The target is a thioredoxin family protein from Gracilibacillus.

Target sequence: MEDQRIDVYISDNNTECERLVDFLQEADISFTLKNTTENKQHLTDLQKNNIYLTPAIIIDDHYQVIGFQPDKIRRFLRK

Starting antibody Fv, numbered sequentially along each chain: VH: QVQLKQSGPGLVQPGGSLSITCTVSGFSLSKYGVHWVRQSPGKGLEWLGVIWLDGDTKYNTPFTSRLSINKDNSKSQVFFKMNSLQSNDTAIYYCARSTGLFGRYFGYWGQGTLVTVSA VL: DIQMTQSPVILSVSPGERVSFSCRASQSVDLGVHWYQQRTNGSPRLLIKYGEDLVSGIPSRFSGSGSGTDFTLSINSVESEDIADYYCQQSFNYPYTFGAGTKLELK

Structure prediction before any mutation:
Amino acid sequence: MEDQRIDVYISDNNTECERLVDFLQEADISFTLKNTTENKQHLTDLQKNNIYLTPAIIIDDHYQVIGFQPDKIRRFLRK
Amino acid sequence: QVQLKQSGPGLVQPGGSLSITCTVSGFSLSKYGVHWVRQSPGKGLEWLGVIWLDGDTKYNTPFTSRLSINKDNSKSQVFFKMNSLQSNDTAIYYCARSTGLFGRYFGYWGQGTLVTVSA
Amino acid sequence: DIQMTQSPVILSVSPGERVSFSCRASQSVDLGVHWYQQRTNGSPRLLIKYGEDLVSGIPSRFSGSGSGTDFTLSINSVESEDIADYYCQQSFNYPYTFGAGTKLELK
């Protein structure tokens, strides 16, 4: 079983965020959801990584995928 | 397997009430919303409302005064009740669930309940 | 309410032909359009979500495109099992609304 840390940053009322979460669930990828609309600290953390758009994924506190880019996500997964 | 199985009556008199139970399996009502959609000759496919995982409901505006959706998570059941039916409420009524957690599209459907409102 | 207009009402094609279904929203719905197939006596079957995302288990001959107001469902080589009604649905705003459908029939 993988122990990768996958943090998924989303905002409310965002179709691309919904689309990303759907993709991750269908692929059985475990992740931590960080809703920037509900908790502004998540928005601050995202901006500290120089990311100003949602959805965004940070993998192992290092690799970043901005927007809905499933092929890039798969490239960073260990398996 | 995700399944939605519907019950309910086939025939309702004008002014009467409709009750349909949607029994779900393969998923938890505490994690997914259940939507209701009907299909009639006059209006085609029509979204009626939803009960979300936390129990919040949203109804299509024309139905807010006569539609009630409730659930019992422990029994895996969603209850659809509509009052004051008239002939134009004759339709096939479906319960449905999205494929994904937050989606507002219908990847899983019940078998449908034909409801006829006759004078 | 957002109106979803499908055209044409009926598509008549020969097996193996490519066919396209049109769906137009009365206002922008971003990518929030989903496509359904309904065979005689069946419940609707989700084919495409979010404009272009093929649902697991749906044959690859189905595809979707579009954003904003104009959306297209395509079948690149029609088979006899594809005879059905096809509907689009928007999920951008309440109430969610469906198009009136396009009937696909074989010549």

Every structure and binding outcome described here is a computational prediction, not a measurement.

## Mutant 1

L:Y50E replaces an aromatic ring in CDR-L2 with an acid (H: and L: mark the antibody's heavy and light chains; unprefixed residues are the target's). The starting design, the running best for now, has no reliable placement on the target, so L:Y50 has no assignable partners. Set against it, the mutant is a weaker predicted binder. Its placement is also uncertain, and the change is dropped.

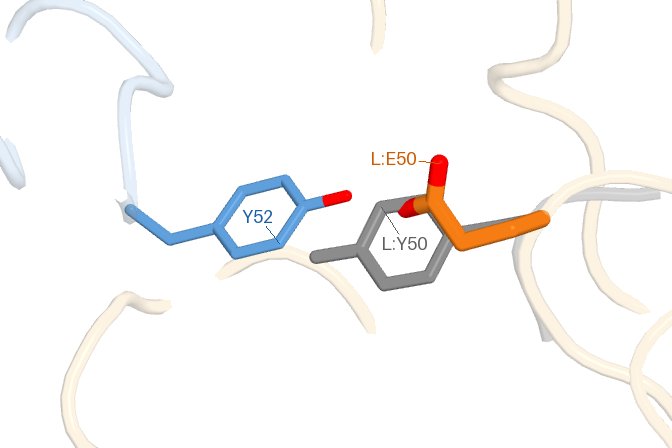
L:Y50E near target Y52, with the old binder laid onto the new pose, the old side chain gray, the new one orange and target residues blue. The close-ups each come from a single predicted structure, whose polar contacts are dashed; the text counts only contacts that most of the models share.

## Mutant 2

L:D53N neutralizes a CDR-L2 acid, also without known partners, while keeping its shape. Predicted binding is diminished. No dependable pose emerges to explain why, and L:D53 stays.

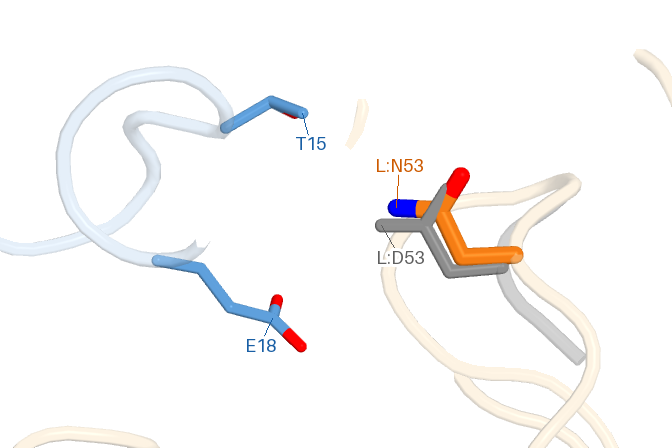
L:D53N with target T15 and E18, the old binder laid onto the new pose.

## Mutant 3

H:R104A trims a CDR-H3 arginine, while L:E52Y and L:D53W turn CDR-L2 acids into aromatics. None of the old residues has an established contact. Predicted affinity decreases. The complex remains unresolved and the effects cannot be separated, so none is kept.

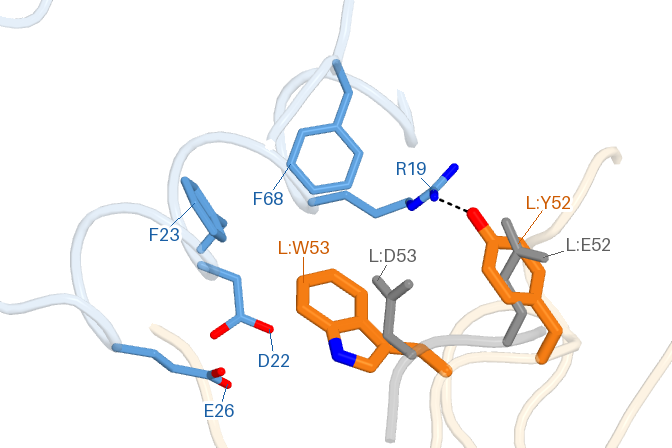
L:D53W and L:E52Y with target R19, D22, F23, E26 and F68.

## Mutant 4

L:D53G removes the aspartate side chain altogether, again with no contacts to go on. The change is predicted to reduce affinity and is dropped. The pose is still uncertain, but every replacement here has removed a negative charge and fared worse, suggesting that the acid is useful.

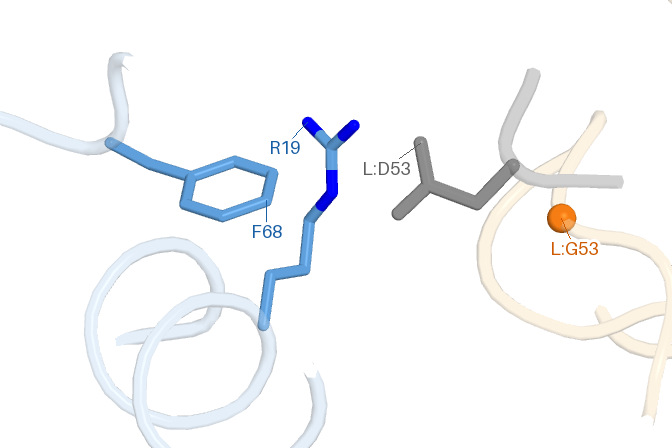
L:D53G with target R19 and F68.

## Mutant 5

L:Y50D puts a shorter acid in place of the still unplaced tyrosine. The modelled association is weaker than in the running best. There is no trustworthy pose to interpret, though both acids have now lost to tyrosine, which stays.

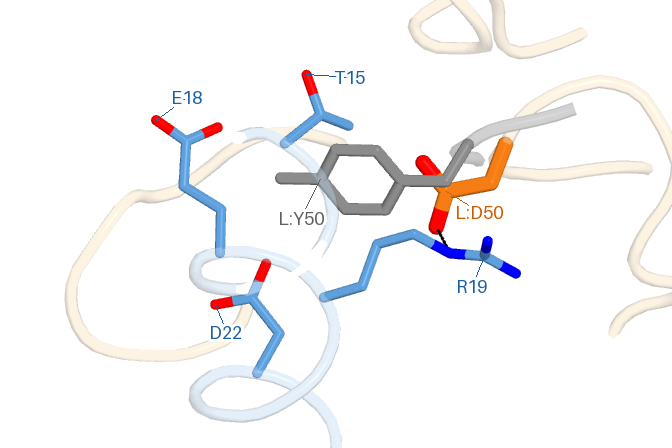
L:Y50D with target T15, E18, R19 and D22.

## Mutant 6

H:G100K adds a long, positive side chain to CDR-H3, at a glycine with no known partners. The predicted complex is tighter, and this mutant becomes the running best.

The antibody now has a credible pose, with H:K100 lying against Q25 on a helix that also bears the acids E18, D22 and E26. A positive charge may suit that surface, and replacing glycine may stiffen the loop. The lysine itself shows no salt bridge.

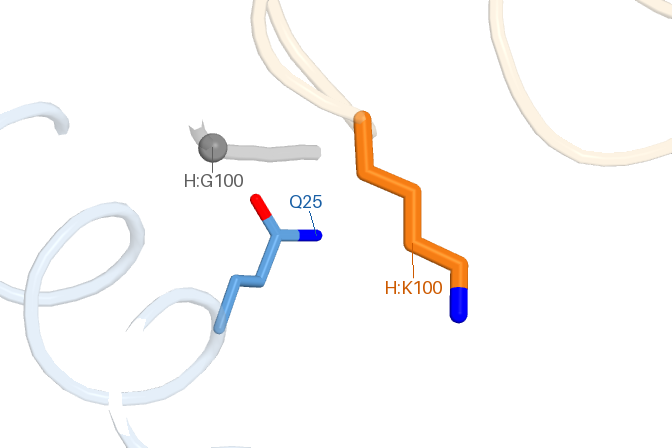
H:G100K with target Q25, the old binder laid onto the new pose.

## Mutant 7

H:Y105L, L:K49T and L:Y50F are made together. H:Y105 in CDR-H3 touches and hydrogen-bonds to D22. The framework residue L:K49 lies against D22 and forms salt bridges with it and E26, while L:Y50 rests across E18, R19 and D22. The mutant is a far weaker predicted binder than the running best, and is discarded.

The defined pose is lost. Stripping hydroxyls and a positive charge from around D22 probably leaves that acid poorly paired, although no single change can be blamed.

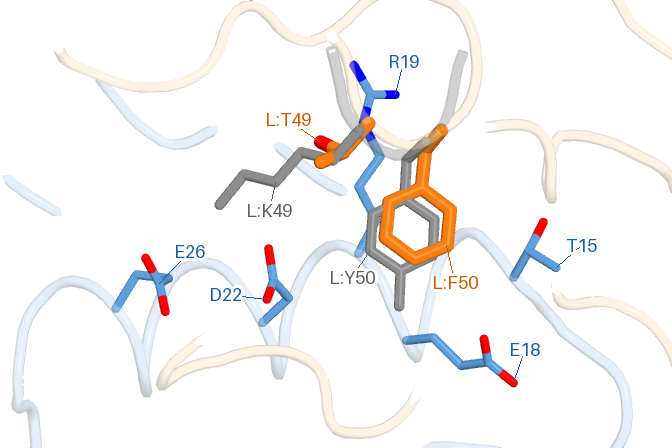
L:Y50F and L:K49T with target T15, E18, R19, D22 and E26, the mutant laid onto the earlier design's pose.

## Mutant 8

H:T99Y enlarges a CDR-H3 residue that only grazes D22. Predicted binding is diminished, and threonine stays. The antibody can no longer be placed reliably, so contacts offer no explanation.

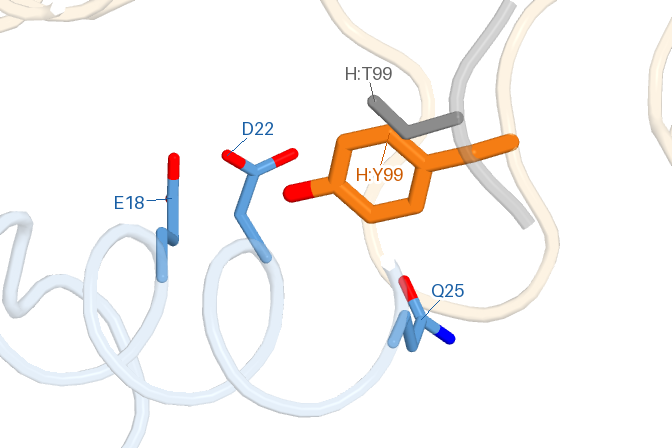
H:T99Y with target E18, D22 and Q25.

## Mutant 9

L:D30Q swaps a CDR-L1 acid for a longer, neutral amide. The aspartate touches T15 and hydrogen-bonds to its side chain and backbone. Predicted affinity increases, and the change is carried forward.

L:Q30 keeps those interactions and adds a hydrogen bond to the backbone of N13, in the loop before the helix. Extra reach and an amide that can donate hydrogen bonds probably help, as may shedding a negative charge near an acidic surface.

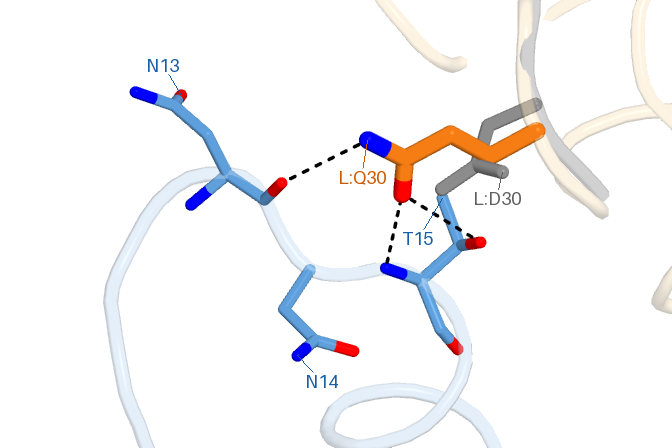
L:D30Q with target N13, N14 and T15.

## Mutant 10

H:G33I in CDR-H1 accompanies H:L101V in CDR-H3. Neither old residue touches the target consistently. The pair is predicted to enhance affinity, and both join the running best.

H:V101 brushes Q25, while H:I33 makes no lasting contact. So little new contact hardly explains the gain. The branched side chains may help shape the loops, but their contributions are not separated.

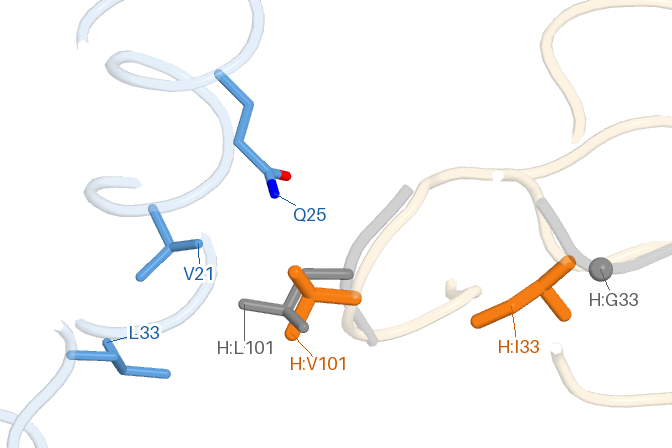
H:L101V and H:G33I with target V21, Q25 and L33.

## Mutant 11

H:T99Y is made on the current background, where the threonine still just skims D22. The modelled association is about as strong as in the running best, and the change is not adopted.

This time the pose holds. H:Y99 lies against Q25 and E26, and the H:V101 backbone gains a hydrogen bond to Q25. However, L:E52 and L:D53 lose their close packing with R19, so gains on one side may be cancelled on the other.

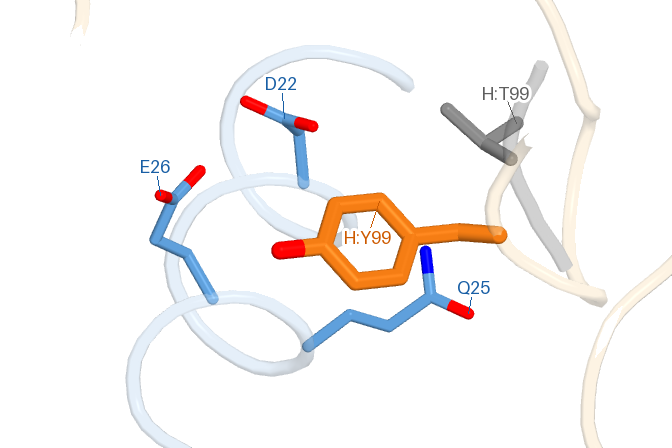
H:T99Y with target D22, Q25 and E26.

## Mutant 12

H:T99Y is combined with H:L53T in CDR-H2 and L:V55A in CDR-L2. H:T99 has its marginal contact with D22, and the other old residues have no steady partners. The predicted complex is tighter, and all three changes are kept.

H:Y99 again meets Q25 and E26, and the H:V101 backbone bond to Q25 returns, now without the loss at R19. H:T53 and L:A55 make no steady contact with the target. Since tyrosine alone was neutral on this background, one or both smaller residues may act indirectly, letting the loops accommodate the ring.

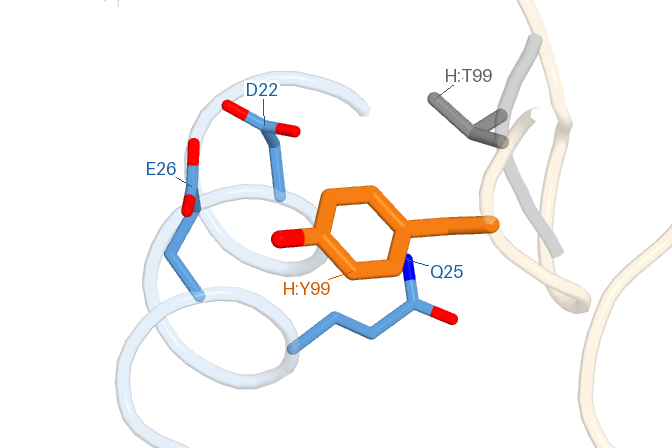
H:T99Y with target D22, Q25 and E26.

## Mutant 13

L:L31N in CDR-L1 is paired with L:F92L in CDR-L3. L:L31 rests against E16 and hydrogen-bonds to T15 through its backbone, while L:F92 covers N13 and T15. The mutant is a weaker predicted binder than the running best, and is set aside.

L:N31 keeps the backbone bond and adds hydrogen bonds to T15 and E16, but loses the packing against E16. L:L92 scarcely reaches N13 and T15. The new polar bonds, which compete with water, apparently do not repay the lost packing.

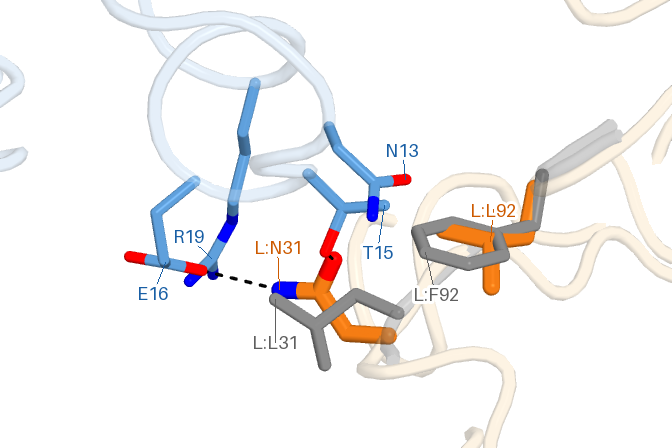
L:L31N and L:F92L with target N13, T15, E16 and R19.

## Mutant 14

H:Y99L, H:V101L and L:Q30N alter both ends of the interface. H:Y99 lies against Q25 and E26, and H:V101 touches V21 and Q25, with its backbone bond to Q25. L:Q30 hydrogen-bonds to N13 and T15. Predicted binding is greatly diminished, and none is kept.

H:L99 shifts to D22 and Q25, and H:L101 keeps the valine's contacts while reaching F31 as well. L:N30 still touches T15 but loses the hydrogen bonds, and L:F92 slips off T15. The shorter amide probably fails to secure this end of the site, though the heavy-chain changes may contribute.

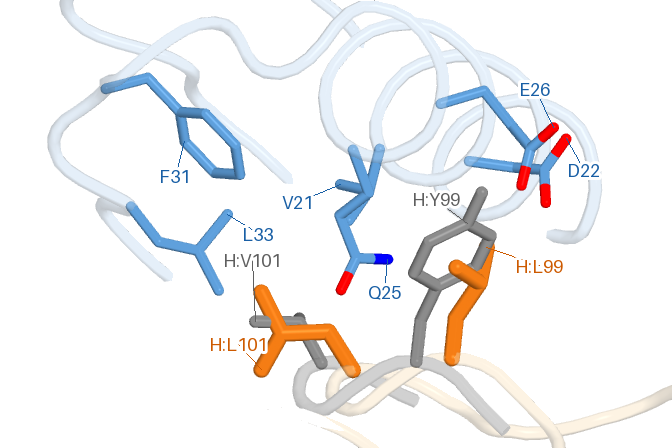
H:V101L and H:Y99L with target V21, D22, Q25, E26, F31 and L33.

## Mutant 15

L:L31D, L:Y50Q and L:E52Q are made together. L:L31 contacts T15 and E16. L:Y50 spans E18, R19 and D22 and hydrogen-bonds to E18, while L:E52 lies against R19 and forms a salt bridge with it. Predicted affinity decreases sharply, and the running best stands.

No reliable pose survives. An acid beside E16, the missing ring and the loss of a charged partner for R19 are all plausible causes.

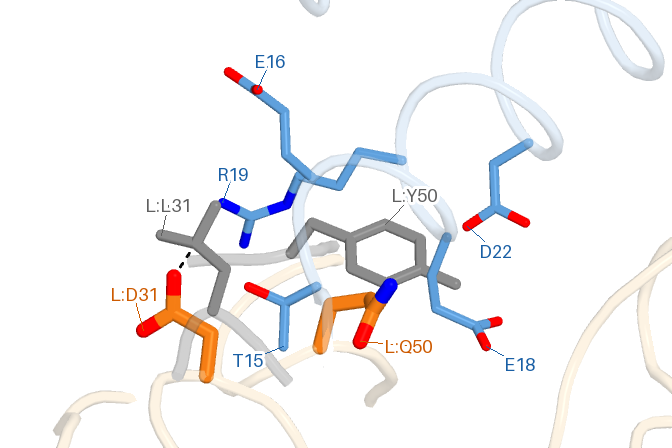
L:Y50Q and L:L31D with target T15, E16, E18, R19 and D22.

## Mutant 16

H:Y99I is combined with H:V101L and L:Q30N. The old residues are again H:Y99 at Q25 and E26, H:V101 at V21 and Q25, and L:Q30 at N13 and T15. The combination is predicted to reduce affinity severely, and is dropped.

H:I99 keeps the tyrosine's partners, and H:L101 again extends to F31. As in mutant 14, the hydrogen bonds from L:30 vanish and L:F92 leaves T15. This points toward the shared changes, especially L:Q30N, although it is never tested alone and both mutants also lack the ring at H:99.

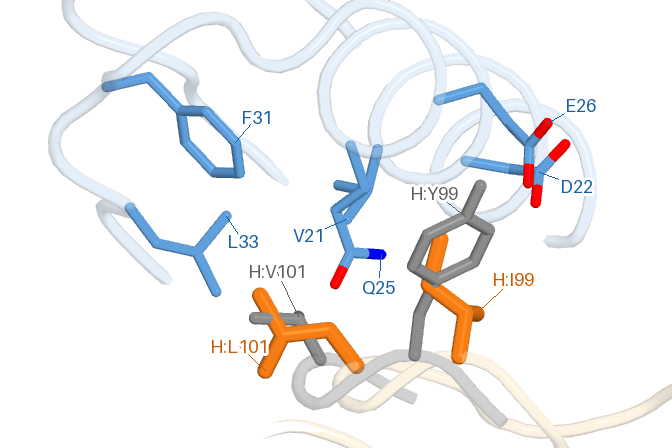
H:V101L and H:Y99I with target V21, D22, Q25, E26, F31 and L33.

## What the target wants

The best design is mutant 12, which has a confidently modelled interface and far stronger predicted binding than the start. It carries H:G33I, H:L53T, H:T99Y, H:G100K, H:L101V, L:D30Q and L:V55A.

Final sequence: VH: QVQLKQSGPGLVQPGGSLSITCTVSGFSLSKYIVHWVRQSPGKGLEWLGVIWTDGDTKYNTPFTSRLSINKDNSKSQVFFKMNSLQSNDTAIYYCARSYKVFGRYFGYWGQGTLVTVSA VL: DIQMTQSPVILSVSPGERVSFSCRASQSVQLGVHWYQQRTNGSPRLLIKYGEDLASGIPSRFSGSGSGTDFTLSINSVESEDIADYYCQQSFNYPYTFGAGTKLELK

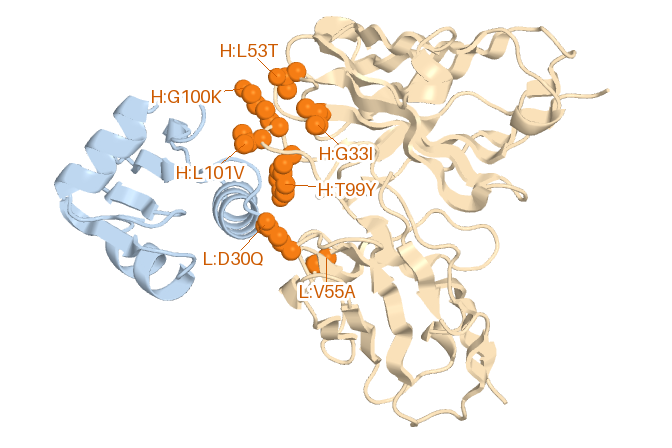
The final complex, with the target pale blue, the binder pale orange and side chains that differ from the start as orange spheres.

The predictions favor a binder that follows the helix from T15 to E26 and matches its charges. L:K49 pairs with D22 and E26, H:R104 with E18, and the acids L:E52 and L:D53 with R19. Tyrosines at L:50 and H:105 combine packing with hydrogen bonds to E18 and D22, respectively. Much of this evidence comes from modelled contacts and grouped changes.

At the N13 and T15 end, the predictions favor a long amide at L:30, flanked by the nonpolar L:L31 and aromatic L:F92. Toward the other end, H:F102 covers E18 and V21, while the compact H:V101 meets V21 and Q25. Tyrosine at H:99 reaches Q25 and E26, but comes with a gain only alongside H:L53T and L:V55A. Lysine is preferred to glycine at H:100, perhaps indirectly, since it is not among the final contacts.

The predictions argue against acids at L:50, removing the charge at L:53, and stripping the polar partners of D22. They also disfavor combinations that shorten L:Q30 or shrink L:F92, even when these add contacts elsewhere.